Minibinder design against TRAF-interacting protein with FHA domain-containing protein A

A loop proline, just past a strand bearing a tryptophan and a glutamate, marked the site on the target, TRAF-interacting protein with FHA domain-containing protein A from Cyprinidae. All structures and outcomes here were predicted by a structural model and, though plausible, have not been checked by experiment.

Target sequence: MNDNSKLETEELLTCLHINLFHPNQASRPLFHNLPLNQPYKMDAEDPLRLGRDGQTCIFALNDTSVSRKQLSIQVYKKDGSPFLSFMIQNMSQKVKLMVGGSELRYHERAELDDKVLCRFGRYELLIWQEPGDSENKFEVLFETCNAPPSQELGIDVPCKPPVLDTGMPWRNFENGAPVSQEPLESDETVVLV

Starting binder, 63 residues: SPERIKERFRRMFRRFLEKGGGDEEAFEYYMEFFERIAQKFGDYEYFQDLFDELEREYEEEFQ

This is the structural model for those sequences.
């Protein structure tokens, strides 16, 4: 071995898996602008932006109900950790972002756990990480799910459609919980019962 | 998959050893990180033989 800077084992990139689901994904080309099923390399300095607008977001959803900038995932390094950590931020004024059990409003941020369900509108994004030891780069891998990850994880999501008959479709008081006023375009106008 | 995660742990650990293995605090941080991830995938018992292997390898290398 003549080069002491060369390790026998190559550097591993952390891989962020983003498993996508939407109930209308079979009938609408929601994900056709995403690089599905192939790792996409990113520099750790670059924010992972997802939204409707392909000019401001590196990854775009083909859906007019999605905000132009919907969310951002950014790398940060915790003190004392040799591994990358990730923060997710809601970039939408109109749609709240659920990250695990937490609700994020506009500009609010949360640390991404190693495996977490994120939801906005009728989208479900199961985000999980394959660990790596690179400090400078990571990969993103988009895949689609055949079934909602929330059902597999046993997470309770609204199964009733947001009803628009009274001008307050999200405030179903028989359920006892007011709904945020932000998710207008993410309302599930297509009912799956 | 759990098998893919196991192989990544081995490769990361091999690189850790190739870099000199750090100190024992660094080893404990690696093992705690691996254990936390294994618990998130619901297959902790599947990883137990690997964790024993890695602990034995570390002790043999840096005893």
């Amino acid at each position: 071995m003549n080069d002491n800077s060369k390790l026998e084992t190559e550097e591993l990139l952390t891989c962020l898996h983003i498993n996508l689901f939407h109930p209308n994904q079979a009938s609408r080309p929601l994900f056709h602008n995403l690089p599905l099923n192939q790792p996409y390399k990113m520099d750790a300095e670059d924010p992972l932006r997802l939204g409707r607008d392909g000019q401001t977001c590196i990854f775009a959803l083909n859906d007019t109900s999605v905000s132009r900038k919907q969310l951002s995932i950014q790398v940060y390094k915790k003190d004392g950790s040799p591994f990358l950590s990730f923060m997710i931020q809601n970039m939408s004024q109109k749609v709240k972002l659920m990250v695990g059990g937490s609700e994020l409003r506009y500009h609010e941020r949360a640390e991404l756990d190693d495996k977490v369900l994120c939801r906005f509108g009728r989208y479900e994004l199961l985000i999980w990480q394959e660990p790596g030891d690179s400090e400078n780069k990571f990969e993103v891998l988009f895949e689609t799910c055949n079934a909602p990850p929330s059902q597999e994880l046993g997470i309770d999501v609204p199964c009733k459609p947001p009803v628009l008959d009274t001008g307050m479709p999200w405030r179903n008081f028989e359920n006892g919980a007011p709904v945020s006023q932000e998710p207008l375009e993410s309302d599930e106008t297509v009912v799956l019962v | 998959s759990p098998e893919r995660i196991k192989e990544r742990f081995r490769r990361m650990f091999r690189r850790f050893l190739e870099k000199g293995g750090g100190d024992e605090e660094a080893f404990e941080y690696y093992m705690e990180f691996f254990e936390r991830i294994a618990q998130k995938f619901g297959d902790y018992e599947y990883f137990q033989d690997l964790f024993d292997e890695l602990e034995r390898e570390y002790e043999e290398e840096f005893q």

The binder's first helix lay along target residues Glu8 to Leu13 and Glu130 to Asp133, both rich in acidic side chains. Its second helix faced target Pro82, Phe83, Asp114 and Trp128. Both helices touched the target's loop proline, Pro131. Every mutation below was made in the binder, on the running best at the time.

1. Mutating tyrosine 29 to glutamine improved predicted binding, and the variant became the running best. On the second helix, the tyrosine had rested against target Ser81 and Pro82. Glutamine instead hydrogen-bonded to the backbone of target Gly80, suggesting that a flexible amide suited this loop better than a ring.

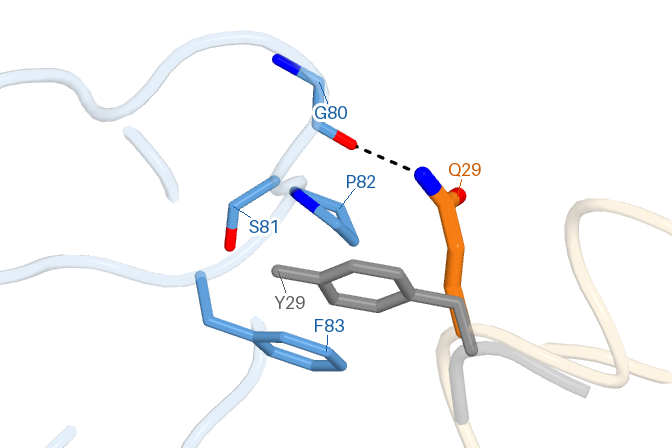
Tyrosine 29 to glutamine near target Gly80, Ser81 and Pro82, with the old side chain gray, the new one orange and target residues blue. Dashes in these pictures mark polar contacts in a single prediction; the discussion ignores those that don't recur across predictions.

2. Phenylalanine 33 to methionine, glutamine 39 to arginine and lysine 40 to isoleucine together improved predicted binding and were carried forward. Along the second helix, methionine kept the contacts with target Phe83 and Pro131, while position 39 had no lasting contact either way. Isoleucine gave up a salt bridge to target Asp113 but lay against Asp114, Lys115 and Trp128. That wider packing may have helped, although no mutation was tested alone.

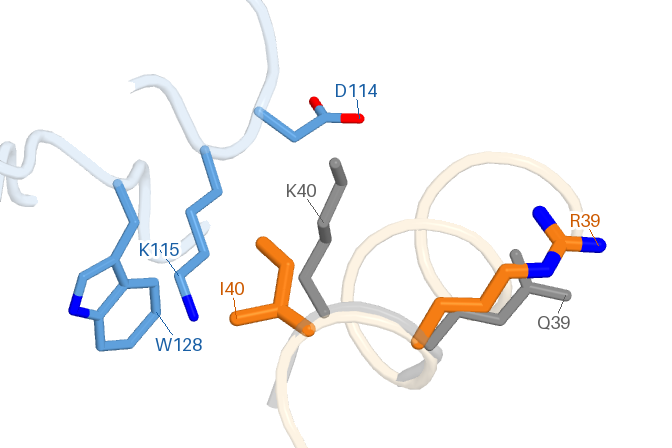
Lysine 40 to isoleucine and glutamine 39 to arginine, with target Asp114, Lys115 and Trp128 and the old binder overlaid on the new pose.

3. Arginine 8 to histidine, arginine 15 to histidine and isoleucine 40 to glutamate greatly reduced predicted binding. The first-helix arginines had formed salt bridges to target Glu130 and Asp133 and hydrogen bonds to the backbone of Leu13 and Thr9. The shorter, mostly neutral histidines lost these interactions. The glutamate also brought negative charge close to target Asp114, probably adding repulsion.

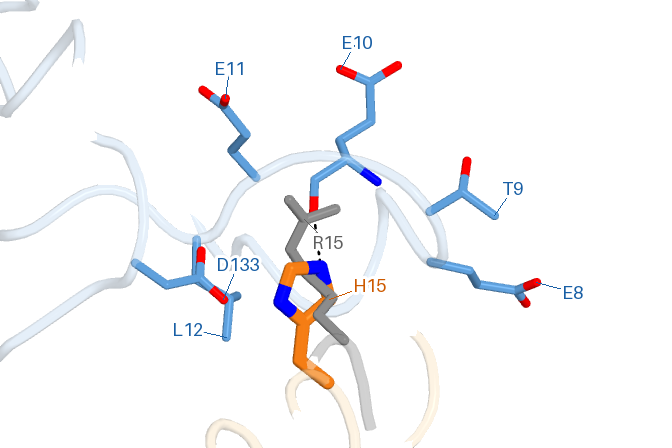
Arginine 15 to histidine beside target Glu8 to Leu12 and Asp133.

4. With glutamate 18 to glutamine, methionine 33 to valine and arginine 36 to alanine, predicted binding was reduced. Glutamine, on the first helix, gained a hydrogen bond to the backbone of target Glu8, and valine still touched target Phe83 and Pro131. Alanine, however, lost the second helix's salt bridge to target Asp114. That loss or the valine's smaller size may have outweighed the gains.

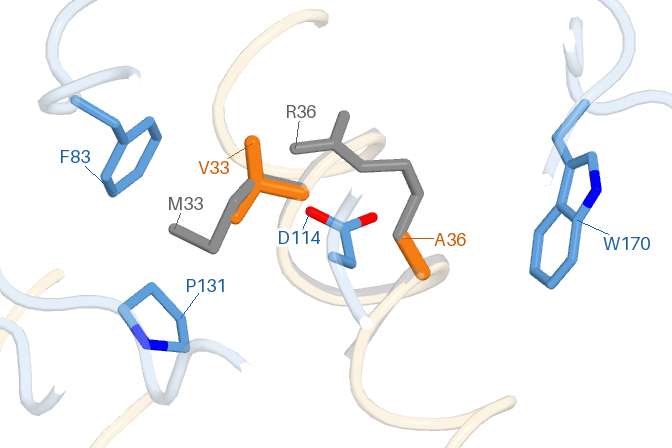
Methionine 33 to valine and arginine 36 to alanine near target Phe83, Asp114 and Pro131, with the old binder overlaid on the new pose.

5. Changing arginine 8 to asparagine, arginine 15 to tyrosine and glutamate 18 to tyrosine sharply reduced predicted binding. Asparagine hydrogen-bonded to target Glu130, and both tyrosines touched target Thr9. These neutral contacts apparently could not replace the arginines' salt bridges and backbone hydrogen bonds.

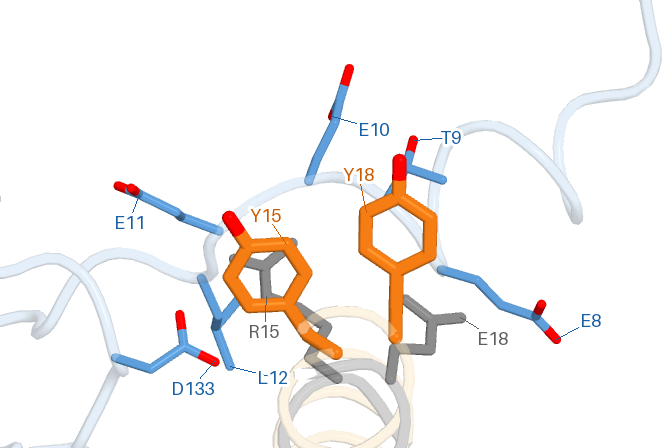
Arginine 15 to tyrosine and glutamate 18 to tyrosine beside target Glu8 to Leu12 and Asp133.

6. Methionine 12 to isoleucine, arginine 15 to glutamine and methionine 33 to arginine left predicted binding much reduced. Isoleucine, on the first helix, preserved contacts with target Leu12, Pro131 and Gly132, but glutamine only grazed target Asp133. The new arginine paired with target Asp114 while leaving Pro131. Losing the network around binder Arg15 and placing a charge beside target Phe83 were both plausible costs.

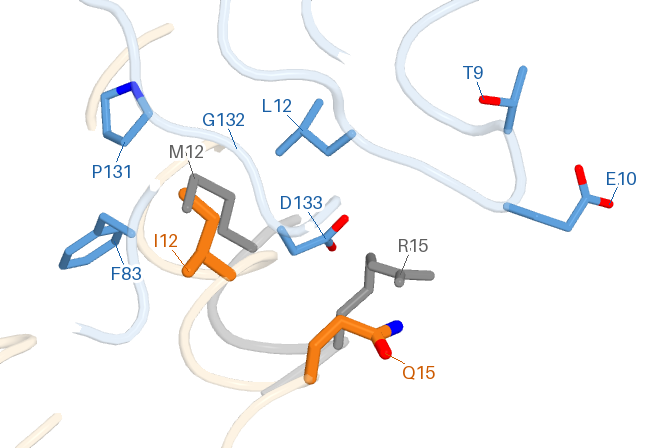
Methionine 12 to isoleucine and arginine 15 to glutamine near target Leu12, Pro131 and Asp133.

7. Methionine 12 to leucine, glutamate 24 to arginine and alanine 26 to isoleucine improved predicted binding, giving a new running best. Leucine kept the methionine's contacts and added target Asp133, which also gained a salt bridge from binder Lys19. On the second helix, isoleucine reached target Pro82, as alanine had not, while position 24 stayed off the interface. Closer nonpolar packing was a likely benefit, but the credit could not be divided.

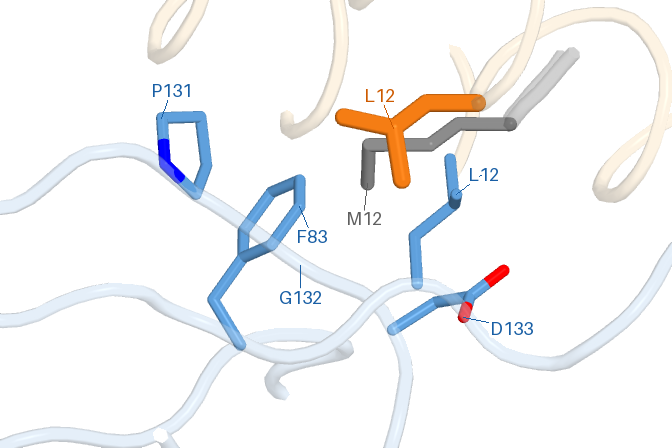
Methionine 12 to leucine among target Leu12, Phe83 and Pro131 to Asp133.

8. Isoleucine 37 to valine left predicted binding essentially unchanged and was not kept. Both side chains met target Pro131 from the second helix, so the extra methyl group seemed dispensable.

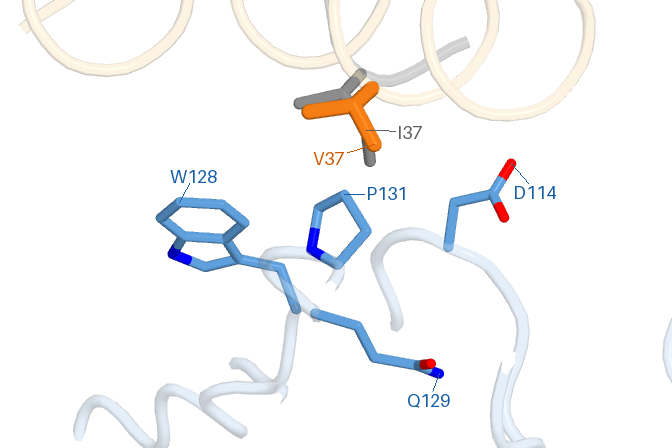
Isoleucine 37 to valine near target Trp128 and Pro131.

9. After arginine 4 to tyrosine, leucine 12 to serine and isoleucine 26 to lysine, predicted binding was greatly reduced. The variant could not be placed reliably, so its contacts were unknown. The mutations removed a first-helix charge paired with target Glu130 and nonpolar side chains that had covered target Pro131 and Pro82, any of which might have mattered.

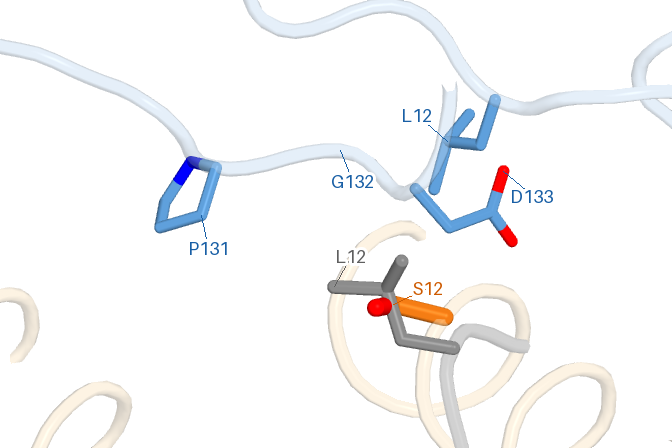
Leucine 12 to serine with target Leu12 and Pro131 to Asp133.

10. Arginine 4 to glutamate, arginine 8 to isoleucine and arginine 15 to glutamate severely reduced predicted binding. Again, the binder's position was uncertain. The arginines had paired with target Glu130 and Asp133, so introducing acids probably turned attraction into repulsion.

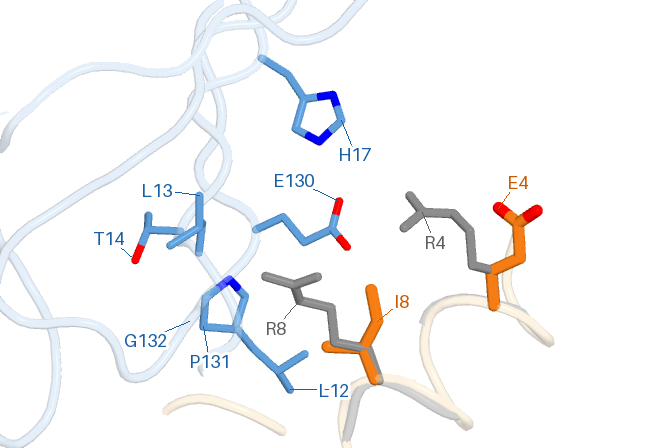
Arginine 8 to isoleucine and arginine 4 to glutamate near target Leu13, Glu130 and Pro131, with the variant overlaid on the earlier pose.

11. With arginine 36 to lysine, isoleucine 37 to valine and aspartate 52 to arginine, predicted binding was about unchanged, and the running best stood. Lysine kept the salt bridge to target Asp114 and added one to Asp113, suggesting that either positive residue could serve. Valine still met target Pro131, and position 52, on the third helix, made no stable contact.

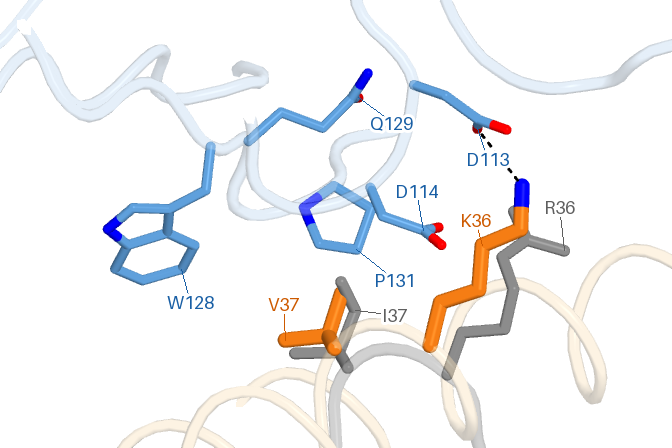
Isoleucine 37 to valine and arginine 36 to lysine near target Asp113, Asp114 and Pro131.

12. Arginine 11 to proline, arginine 15 to lysine and tyrosine 30 to isoleucine reduced predicted binding by a wide margin. Lysine kept the salt bridge to target Asp133 but lost the hydrogen bonds to the backbone of Thr9 and Glu10. Proline largely withdrew from target Leu12, as did the second-helix isoleucine from target Pro82 and Phe83. Lacking an amide hydrogen, proline may also have destabilized the first helix.

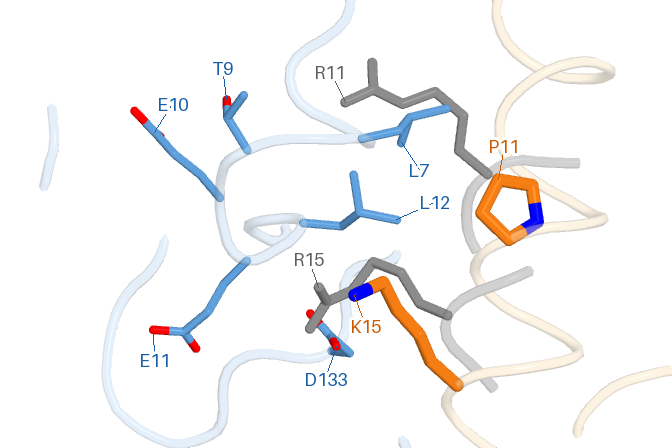
Arginine 15 to lysine and arginine 11 to proline beside target Thr9 to Leu12 and Asp133.

13. Glycine 20 to tyrosine, arginine 36 to lysine and phenylalanine 41 to valine left predicted binding roughly unchanged and were not retained. Tyrosine reached from a binder loop to target Pro82, and lysine still paired with target Asp114. Valine, on the second helix, nearly lost contact with target Trp128, and binder Lys19 lost its salt bridge. These effects may have been small or may have cancelled.

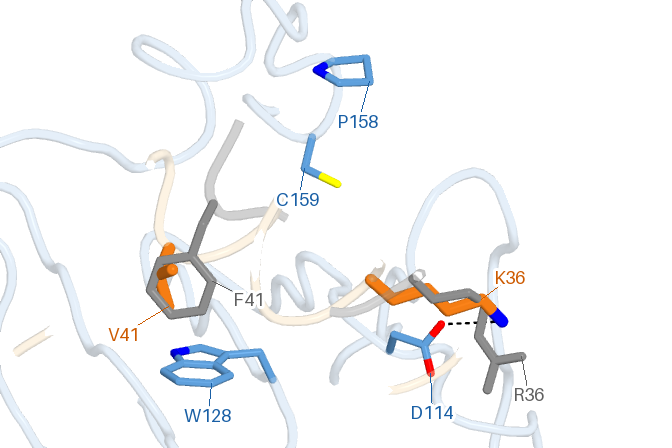
Arginine 36 to lysine and phenylalanine 41 to valine near target Asp114 and Trp128.

14. Arginine 15 to tyrosine, made alone, greatly reduced predicted binding. Arginine had hydrogen-bonded to the backbone of target Thr9 and Glu10, lain along Glu10 to Leu12 and paired with Asp133. Tyrosine merely touched Asp133, and the salt bridge from binder Lys19 also vanished. This isolated position 15 as important, probably because arginine supplied reach, charge and hydrogen-bond donors at once.

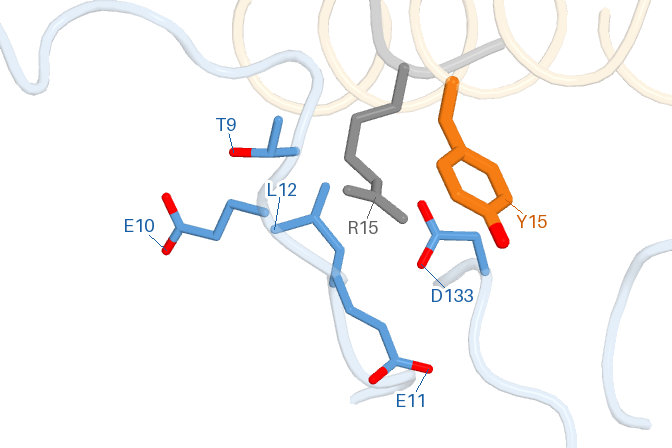
Arginine 15 to tyrosine beside target Thr9 to Leu12 and Asp133.

15. Leucine 12 to phenylalanine, glutamate 18 to aspartate and phenylalanine 41 to methionine strongly reduced predicted binding. The new ring kept the leucine's contacts and added target Phe83, aspartate lost a marginal contact with target Lys6, and methionine lost target Trp128. The contacts did not clearly explain so large a drop, though crowding at position 12 was possible.

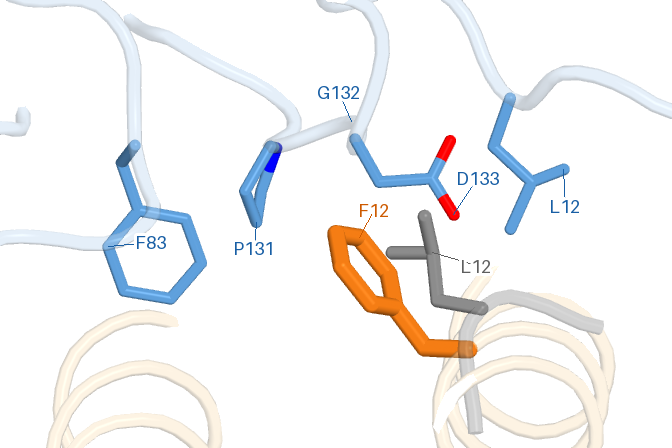
Leucine 12 to phenylalanine among target Leu12, Phe83 and Pro131 to Asp133.

The overall best came from trial 7 and also carried the mutations of trials 1 and 2. Its predicted binding was greatly improved over the start, and its interface was modelled with confidence.

Final sequence: SPERIKERFRRLFRRFLEKGGGDREIFEQYMEMFERIARIFGDYEYFQDLFDELEREYEEEFQ

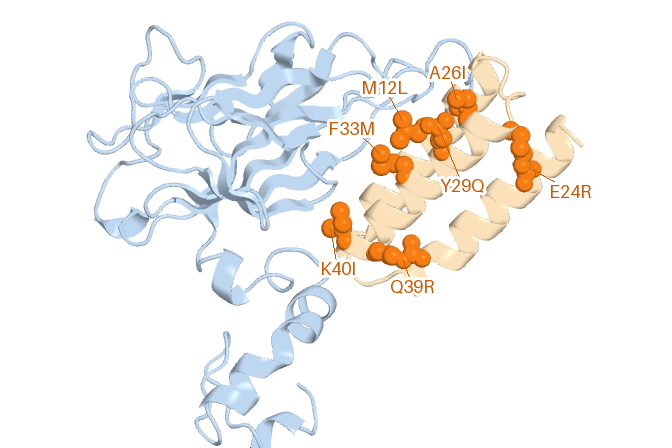
The final complex, with the target pale blue, the binder pale orange and side chains that differ from the start as orange spheres.

The predictions favored a first helix that met the target's acids with positive charge: binder Arg4 and Arg8 at target Glu130, and binder Arg15 and Lys19 at target Asp133. Binder Arg8 and Arg15 also hydrogen-bonded to the target backbone, and the evidence was most direct for Arg15.

They also favored medium-sized nonpolar residues around target Pro131, namely binder Leu12, Met33 and isoleucine or valine at 37. Binder Ile26, Gln29 and Tyr30 engaged the target loop from Gly80 to Phe83, binder Ile40 and Phe41 covered target Lys115 and Trp128, and arginine or lysine at binder position 36 suited target Asp114.

The clearest change to avoid was replacing binder Arg15. On the weaker evidence of combined mutations, the predictions also disfavored replacing binder Arg8, acids at positions 4 or 40, serine or phenylalanine at 12, an uncharged residue at 36 and proline within the first helix.